# Fitting a minibinder to a MarR family regulator

The binder covers a helical surface on a MarR family transcriptional regulator from Bacteroidota, where leucine, valine and phenylalanine side chains lie among charged ones. The binder has 68 residues and meets this surface mainly with two helices.

Target sequence: MKKEKTVDFHIKWGWHAISRMYNAYAARFGITMAIGYVLLNIDLDEGTPATKIGPLLGMEPRSLVRMLKSLEERGLIRREVDGQDKRFVRIYLTDEGKAKREMAREGVIQFNNMIREKIPLDKLVVFFDVIKDINRLVEEENAKIKAAEHEELPLD

Starting binder: QDLFSLTPEEKRELRRSFFRLYNRYMAVKASGDNSEAARRFMAIARPIIDAKAAAINAIMPHDYFNGQ

Every structure and outcome here is computed, and none comes from a binding measurement. Each step makes one or two swaps in the parent sequence, meaning the best design so far, and is judged against it. Swaps always refer to the binder.

## The edges of the interface

What does R12E, a charge reversal in helix 1, do?

Prediction: Computed binding goes up. Neither arginine nor glutamate holds a steady contact with the target here, so direct contacts do not explain the gain. Elsewhere, binder Asn57 gains a hydrogen bond to the backbone of target Leu121, and binder Pro61 settles against target Arg116. The swap carries forward.

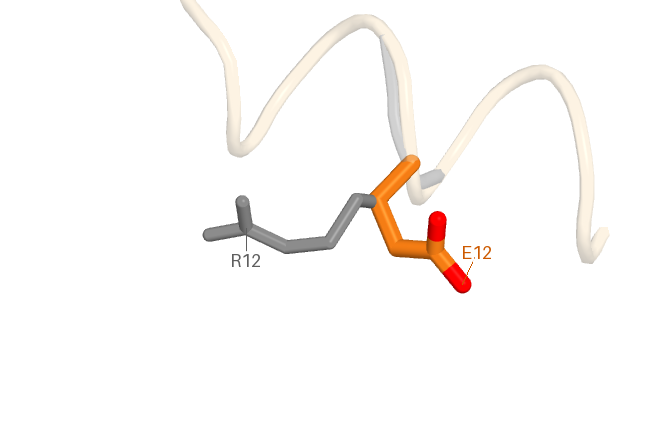
R12E, with the old binder overlaid on the new pose and no target residue near enough to draw; in close-ups, old side chains are gray, new ones orange and target residues blue. Each close-up shows one of several predicted models, with close polar atoms joined by dashes; the text counts only contacts that most of the models share.

How do P61N and F65L fare together in helix 2?

Prediction: Predicted affinity is higher. Asn61 keeps proline's contact with target Arg116 and adds a hydrogen bond, which proline's side chain cannot make. Phe65 lay against target Arg105, Val108 and Ile109; the smaller Leu65 stays on Ile109 and hydrogen-bonds to Arg105 through its backbone. Binder Asn57 also reaches Arg116. Neither swap can be credited alone, and both join the parent sequence.

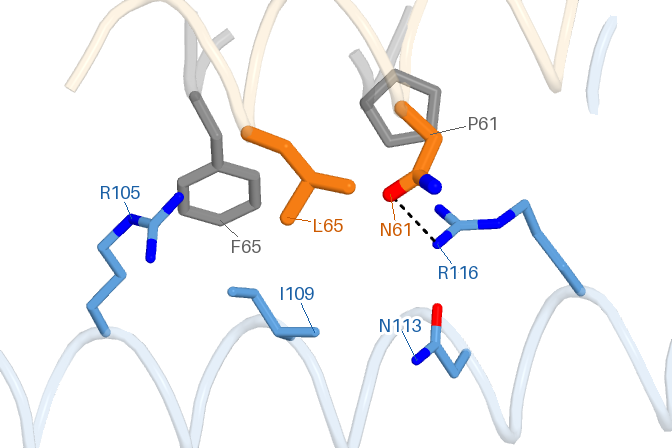
P61N and F65L near target Arg105, Ile109, Asn113 and Arg116, with the old binder overlaid on the new pose.

## The patch around target Val125

What follows from F18V in helix 1?

Prediction: The design is far less likely to bind, by the model. Binder Phe18 spreads its ring across target Asp122, Val125 and Val126. With valine there is no reliable pose, probably because the short side chain cannot cover that area. Phe18 stays.

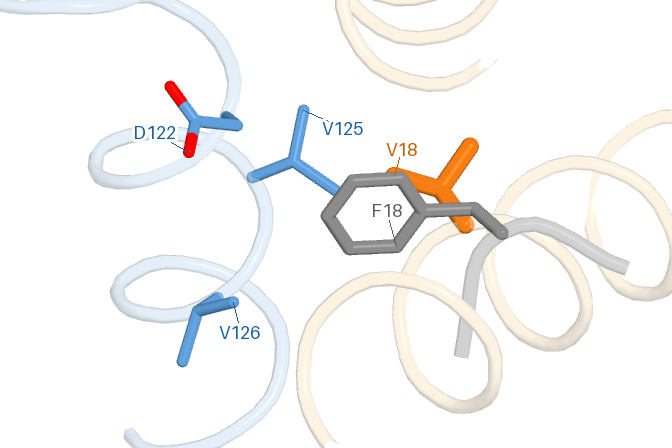
F18V beside target Asp122, Val125 and Val126.

How does the interface take I56V in helix 2?

Prediction: Computed binding goes down sharply. Binder Ile56 rests on target Val125, and removing a single methyl group leaves the model unsure where the binder sits. This suggests a close fit that depends on isoleucine's reach, so the swap is dropped.

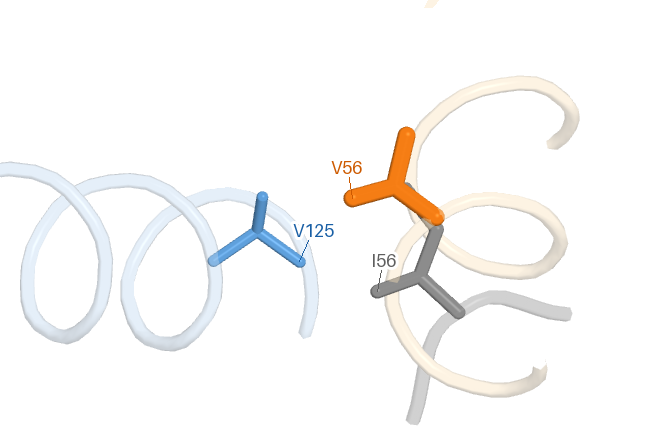
I56V next to target Val125.

What happens with R15K in helix 1?

Prediction: The swap is predicted to be harmless, with no clear gain. Binder Arg15 forms a salt bridge with target Asp129, while lysine keeps the charge but finds no lasting partner. The bridge appears to contribute little, as is common for exposed ion pairs. The parent sequence keeps arginine.

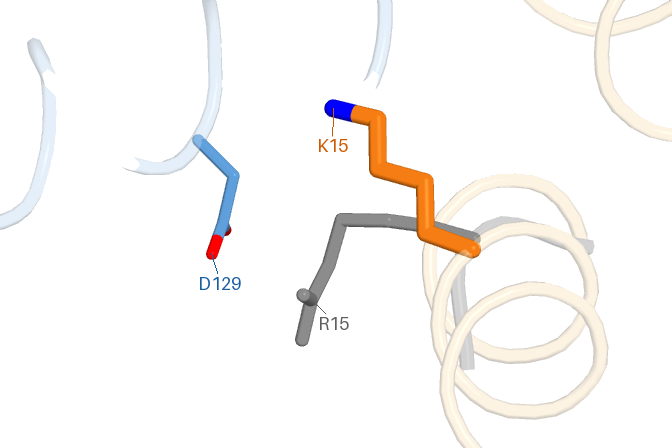
R15K near target Asp129.

What about A53V with M60I, both in helix 2?

Prediction: Predicted affinity is much lower. In the parent sequence, binder Ala53 nestles against target Leu121 and Asp122, and binder Met60 lies on target Phe128. The variant has no dependable pose. Both new side chains branch near the backbone, which could crowd the interface or strain the helix, but their effects cannot be separated. Neither is kept.

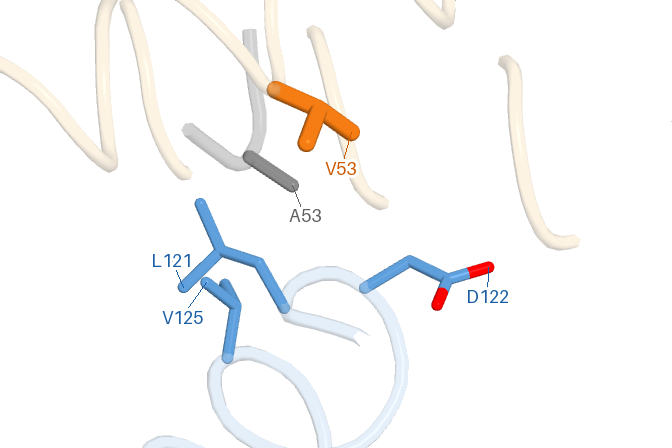
A53V with target Leu121, Asp122 and Val125.

How does I56Y play out?

Prediction: It is predicted to be very harmful. Tyrosine still touches target Val125, as isoleucine did, while binder Asn57 loses its contact with target Arg116. The ring may nudge the helix out of place. With both a smaller and a larger residue faring badly, position 56 seems to select for shape, and Ile56 stays.

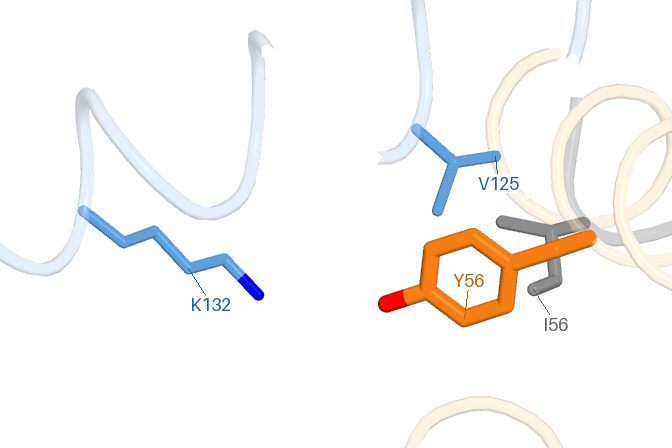
I56Y with target Val125 and Lys132.

What comes of pairing A53L with L65P?

Prediction: The model finds this pair far less likely to bind and cannot place it with confidence. Leucine adds bulk where Ala53 meets target Leu121 and Asp122. Proline could distort the helix where Leu65 touches target Ile109 and bonds to Arg105. Either might be responsible, and both are discarded.

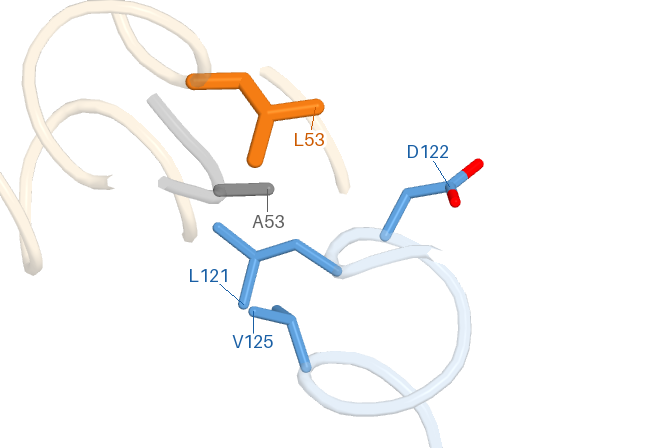
A53L beside target Leu121, Asp122 and Val125.

And A53W on its own?

Prediction: Computed binding goes down steeply. Tryptophan replaces the lone methyl group facing target Leu121 and Asp122, and no trustworthy pose remains. The helix probably lies too close to the target to admit a large side chain, a reading that also fits the valine and leucine variants. Alanine is retained.

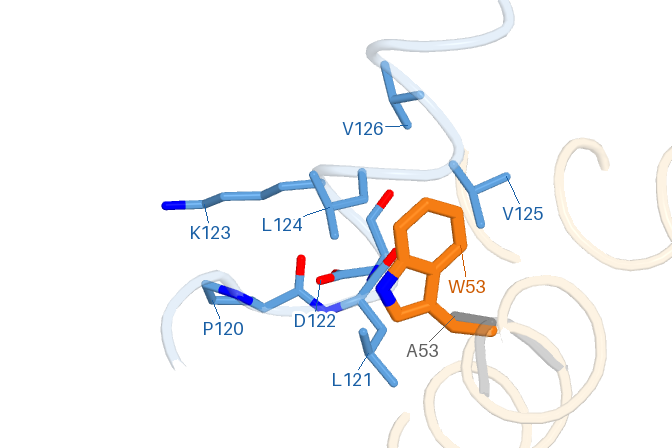
A53W, with the variant overlaid on the earlier pose, beside target residues Pro120 through Val126.

## The face of helix 1

What is the effect of F18L?

Prediction: Predicted affinity is far lower. Leucine is hydrophobic and longer than valine, yet it too gives no settled pose. The broad, flat ring of Phe18 seems to suit target Asp122, Val125 and Val126 in a way these branched side chains do not, so it remains.

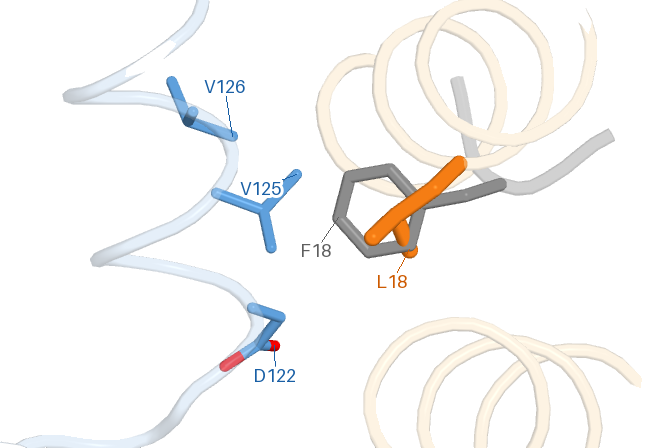
F18L against target Asp122, Val125 and Val126.

How do R15L and F19H behave together?

Prediction: The pair is less likely to bind, by the model. Leu15 gives up the salt bridge to target Asp129 and only grazes Val125. Binder Phe19 covered target Val125, Val126 and Asp129, whereas the more polar histidine keeps only Asp129. Since R15K lost the bridge harmlessly, reduced cover of the valines is a plausible cause, though unproven. Neither swap advances.

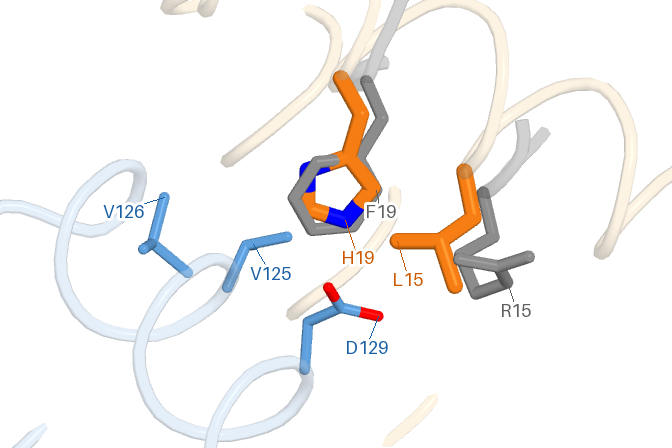
R15L and F19H with target Val125, Val126 and Asp129.

What if F18L is combined with F19M?

Prediction: The combination is predicted to be very harmful. It removes the neighboring rings that cover target Val125 and Val126, and the pose becomes uncertain. F18L alone already costs heavily, so this says little about methionine at position 19. Both phenylalanines stay.

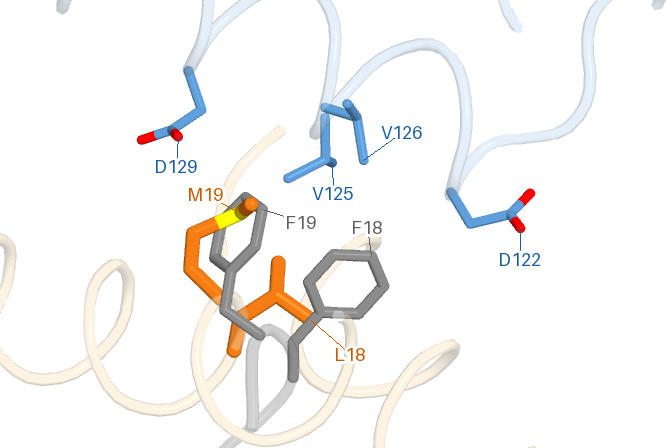
F18L and F19M near target Asp122, Val125, Val126 and Asp129.

And F18L alongside Q68E, at the binder's tail?

Prediction: Computed binding goes down by a wide margin. In the parent sequence, binder Gln68 hydrogen-bonds to target Arg101. Glutamate could in principle pair with that arginine, but the variant yields no credible pose to show it. Losing the Phe18 ring is enough to account for the result, and the pair is set aside.

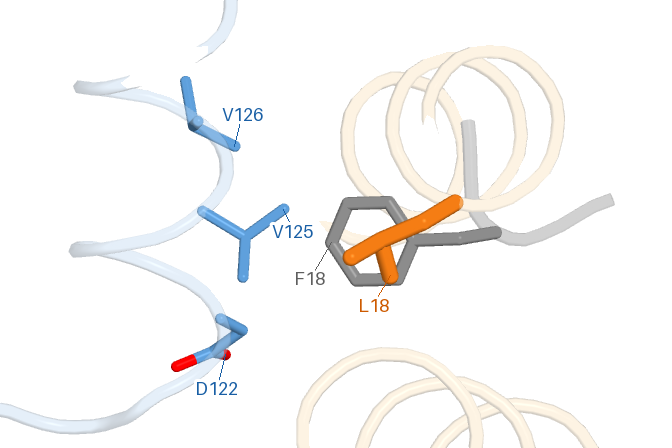
F18L with target Asp122, Val125 and Val126.

What does R15M do?

Prediction: Predicted affinity is essentially unchanged. Methionine trades the salt bridge with target Asp129 for a nonpolar contact with Val125. Together with the lysine variant, this suggests that position 15 needs neither the bridge nor a positive charge. With nothing gained, Arg15 stays.

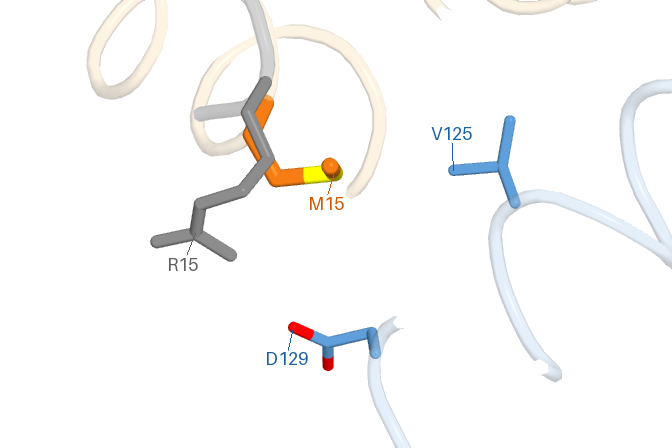
R15M near target Val125 and Asp129.

## Helix 2 and its surroundings

How do I56F and M60Y fare as a pair?

Prediction: The design is much less likely to bind, by the model. Phe56 still meets target Val125 and Tyr60 still meets target Phe128, so the contacts do not explain the drop. Rigid rings may fit less well than isoleucine and flexible methionine, in keeping with I56Y, but neither swap is isolated. Both are dropped.

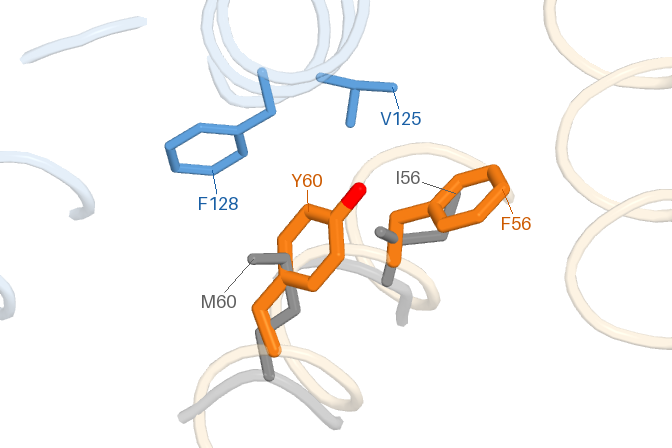
I56F and M60Y with target Val125 and Phe128.

What happens with R46N?

Prediction: Predicted affinity is much lower. Binder Arg46 forms a salt bridge with target Asp122; with the short, neutral asparagine, the model finds no convincing pose. Binder Asp50 also lies near Asp122, so arginine may both hold the target and offset repulsion between the two acids. Arg46 is kept.

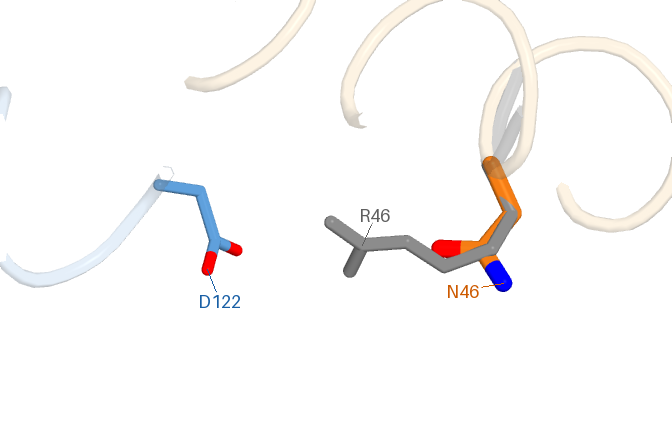
R46N near target Asp122, with the variant overlaid on the earlier pose.

What does N57I bring?

Prediction: The swap is predicted to be helpful. Binder Asn57 touched target Arg116 and Leu121 and hydrogen-bonded to the Leu121 backbone. Isoleucine gives up that bond, keeps both neighbors and extends to target Leu124, Val125 and Phe128. Filling this hydrophobic hollow is apparently worth more than the hydrogen bond. Ile57 enters the parent sequence.

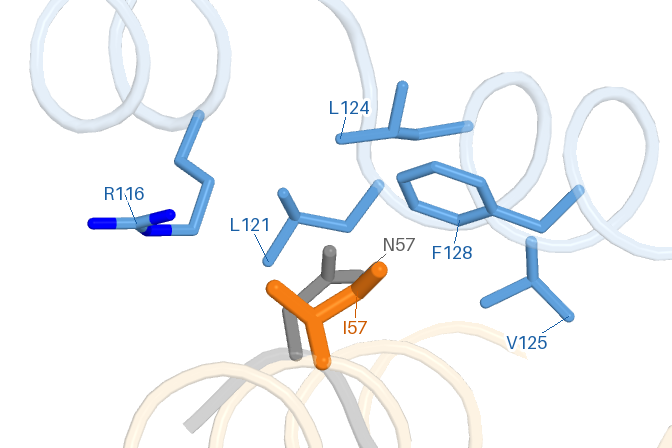
N57I among target Arg116, Leu121, Leu124, Val125 and Phe128.

What does Q68E do by itself?

Prediction: Computed binding holds about level. In this parent sequence, Gln68 only brushes target Arg101, and glutamate makes no steady contact despite its complementary charge. Binder Ile57 loses touch with target Leu124, at no evident cost. The tail may be too mobile to hold an ion pair, and glutamine stays.

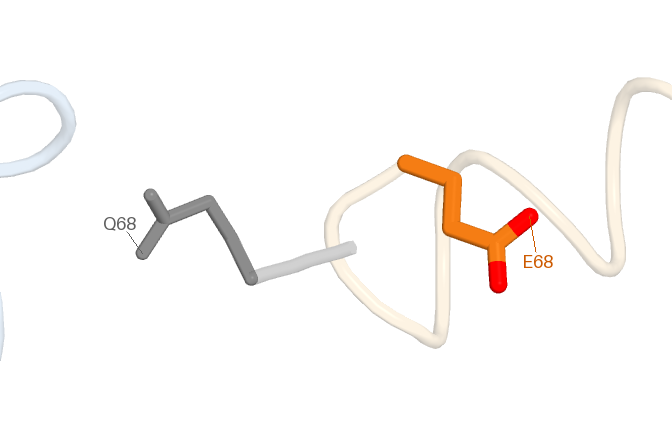
Q68E, with the old binder overlaid on the new pose and no target residue within drawing range.

How does F18I turn out?

Prediction: It is predicted to be very harmful. Isoleucine replaces the ring lying over target Asp122, Val125 and Val126, and the pose is again unreliable. As with valine and leucine, hydrophobicity seems insufficient without phenylalanine's size and shape. The swap is not adopted.

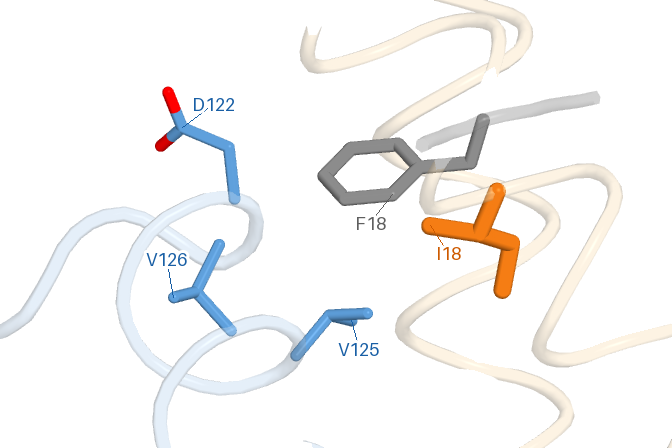
F18I beside target Asp122, Val125 and Val126.

## What this target wants

The best design carries R12E, N57I, P61N and F65L. Its predicted affinity is far higher than the starting binder's, and its interface is modelled with confidence.

Final binder: QDLFSLTPEEKEELRRSFFRLYNRYMAVKASGDNSEAARRFMAIARPIIDAKAAAIIAIMNHDYLNGQ

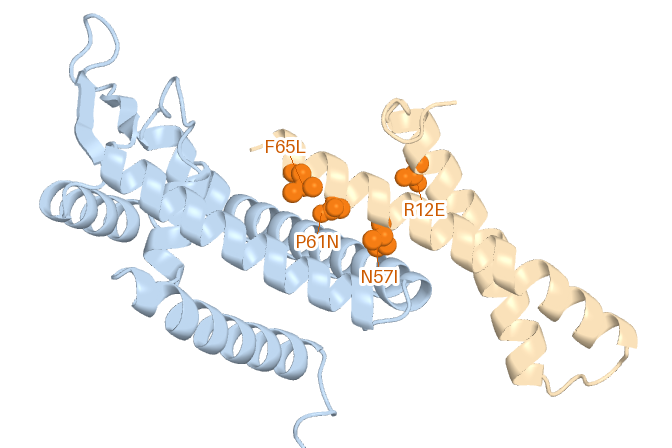
The whole final complex, with the target pale blue, the binder pale orange and side chains that differ from the start as orange spheres.

The predictions favor closely fitted hydrophobic cover of the target's Leu121 to Phe128 stretch. On binder helix 1, that means phenylalanine at 18 and probably at 19, over target Val125 and Val126. On helix 2, it means a small alanine at 53, isoleucine at 56, and isoleucine at 57 reaching into the hollow by target Leu124 and Phe128. Methionine at 60 also serves, though it was replaced only in pairs.

Around this core, they favor binder Arg46 opposite target Asp122, and Asn61 with Leu65 beside target Arg116, Arg105 and Ile109. Glu12 is favored without any direct contact, while binder positions 15 and 68 tolerate the single swaps tried.

The changes to avoid, by these predictions, are branched aliphatic residues at 18, bulk at 53, shorter or aromatic residues at 56, and loss of the salt bridge from 46.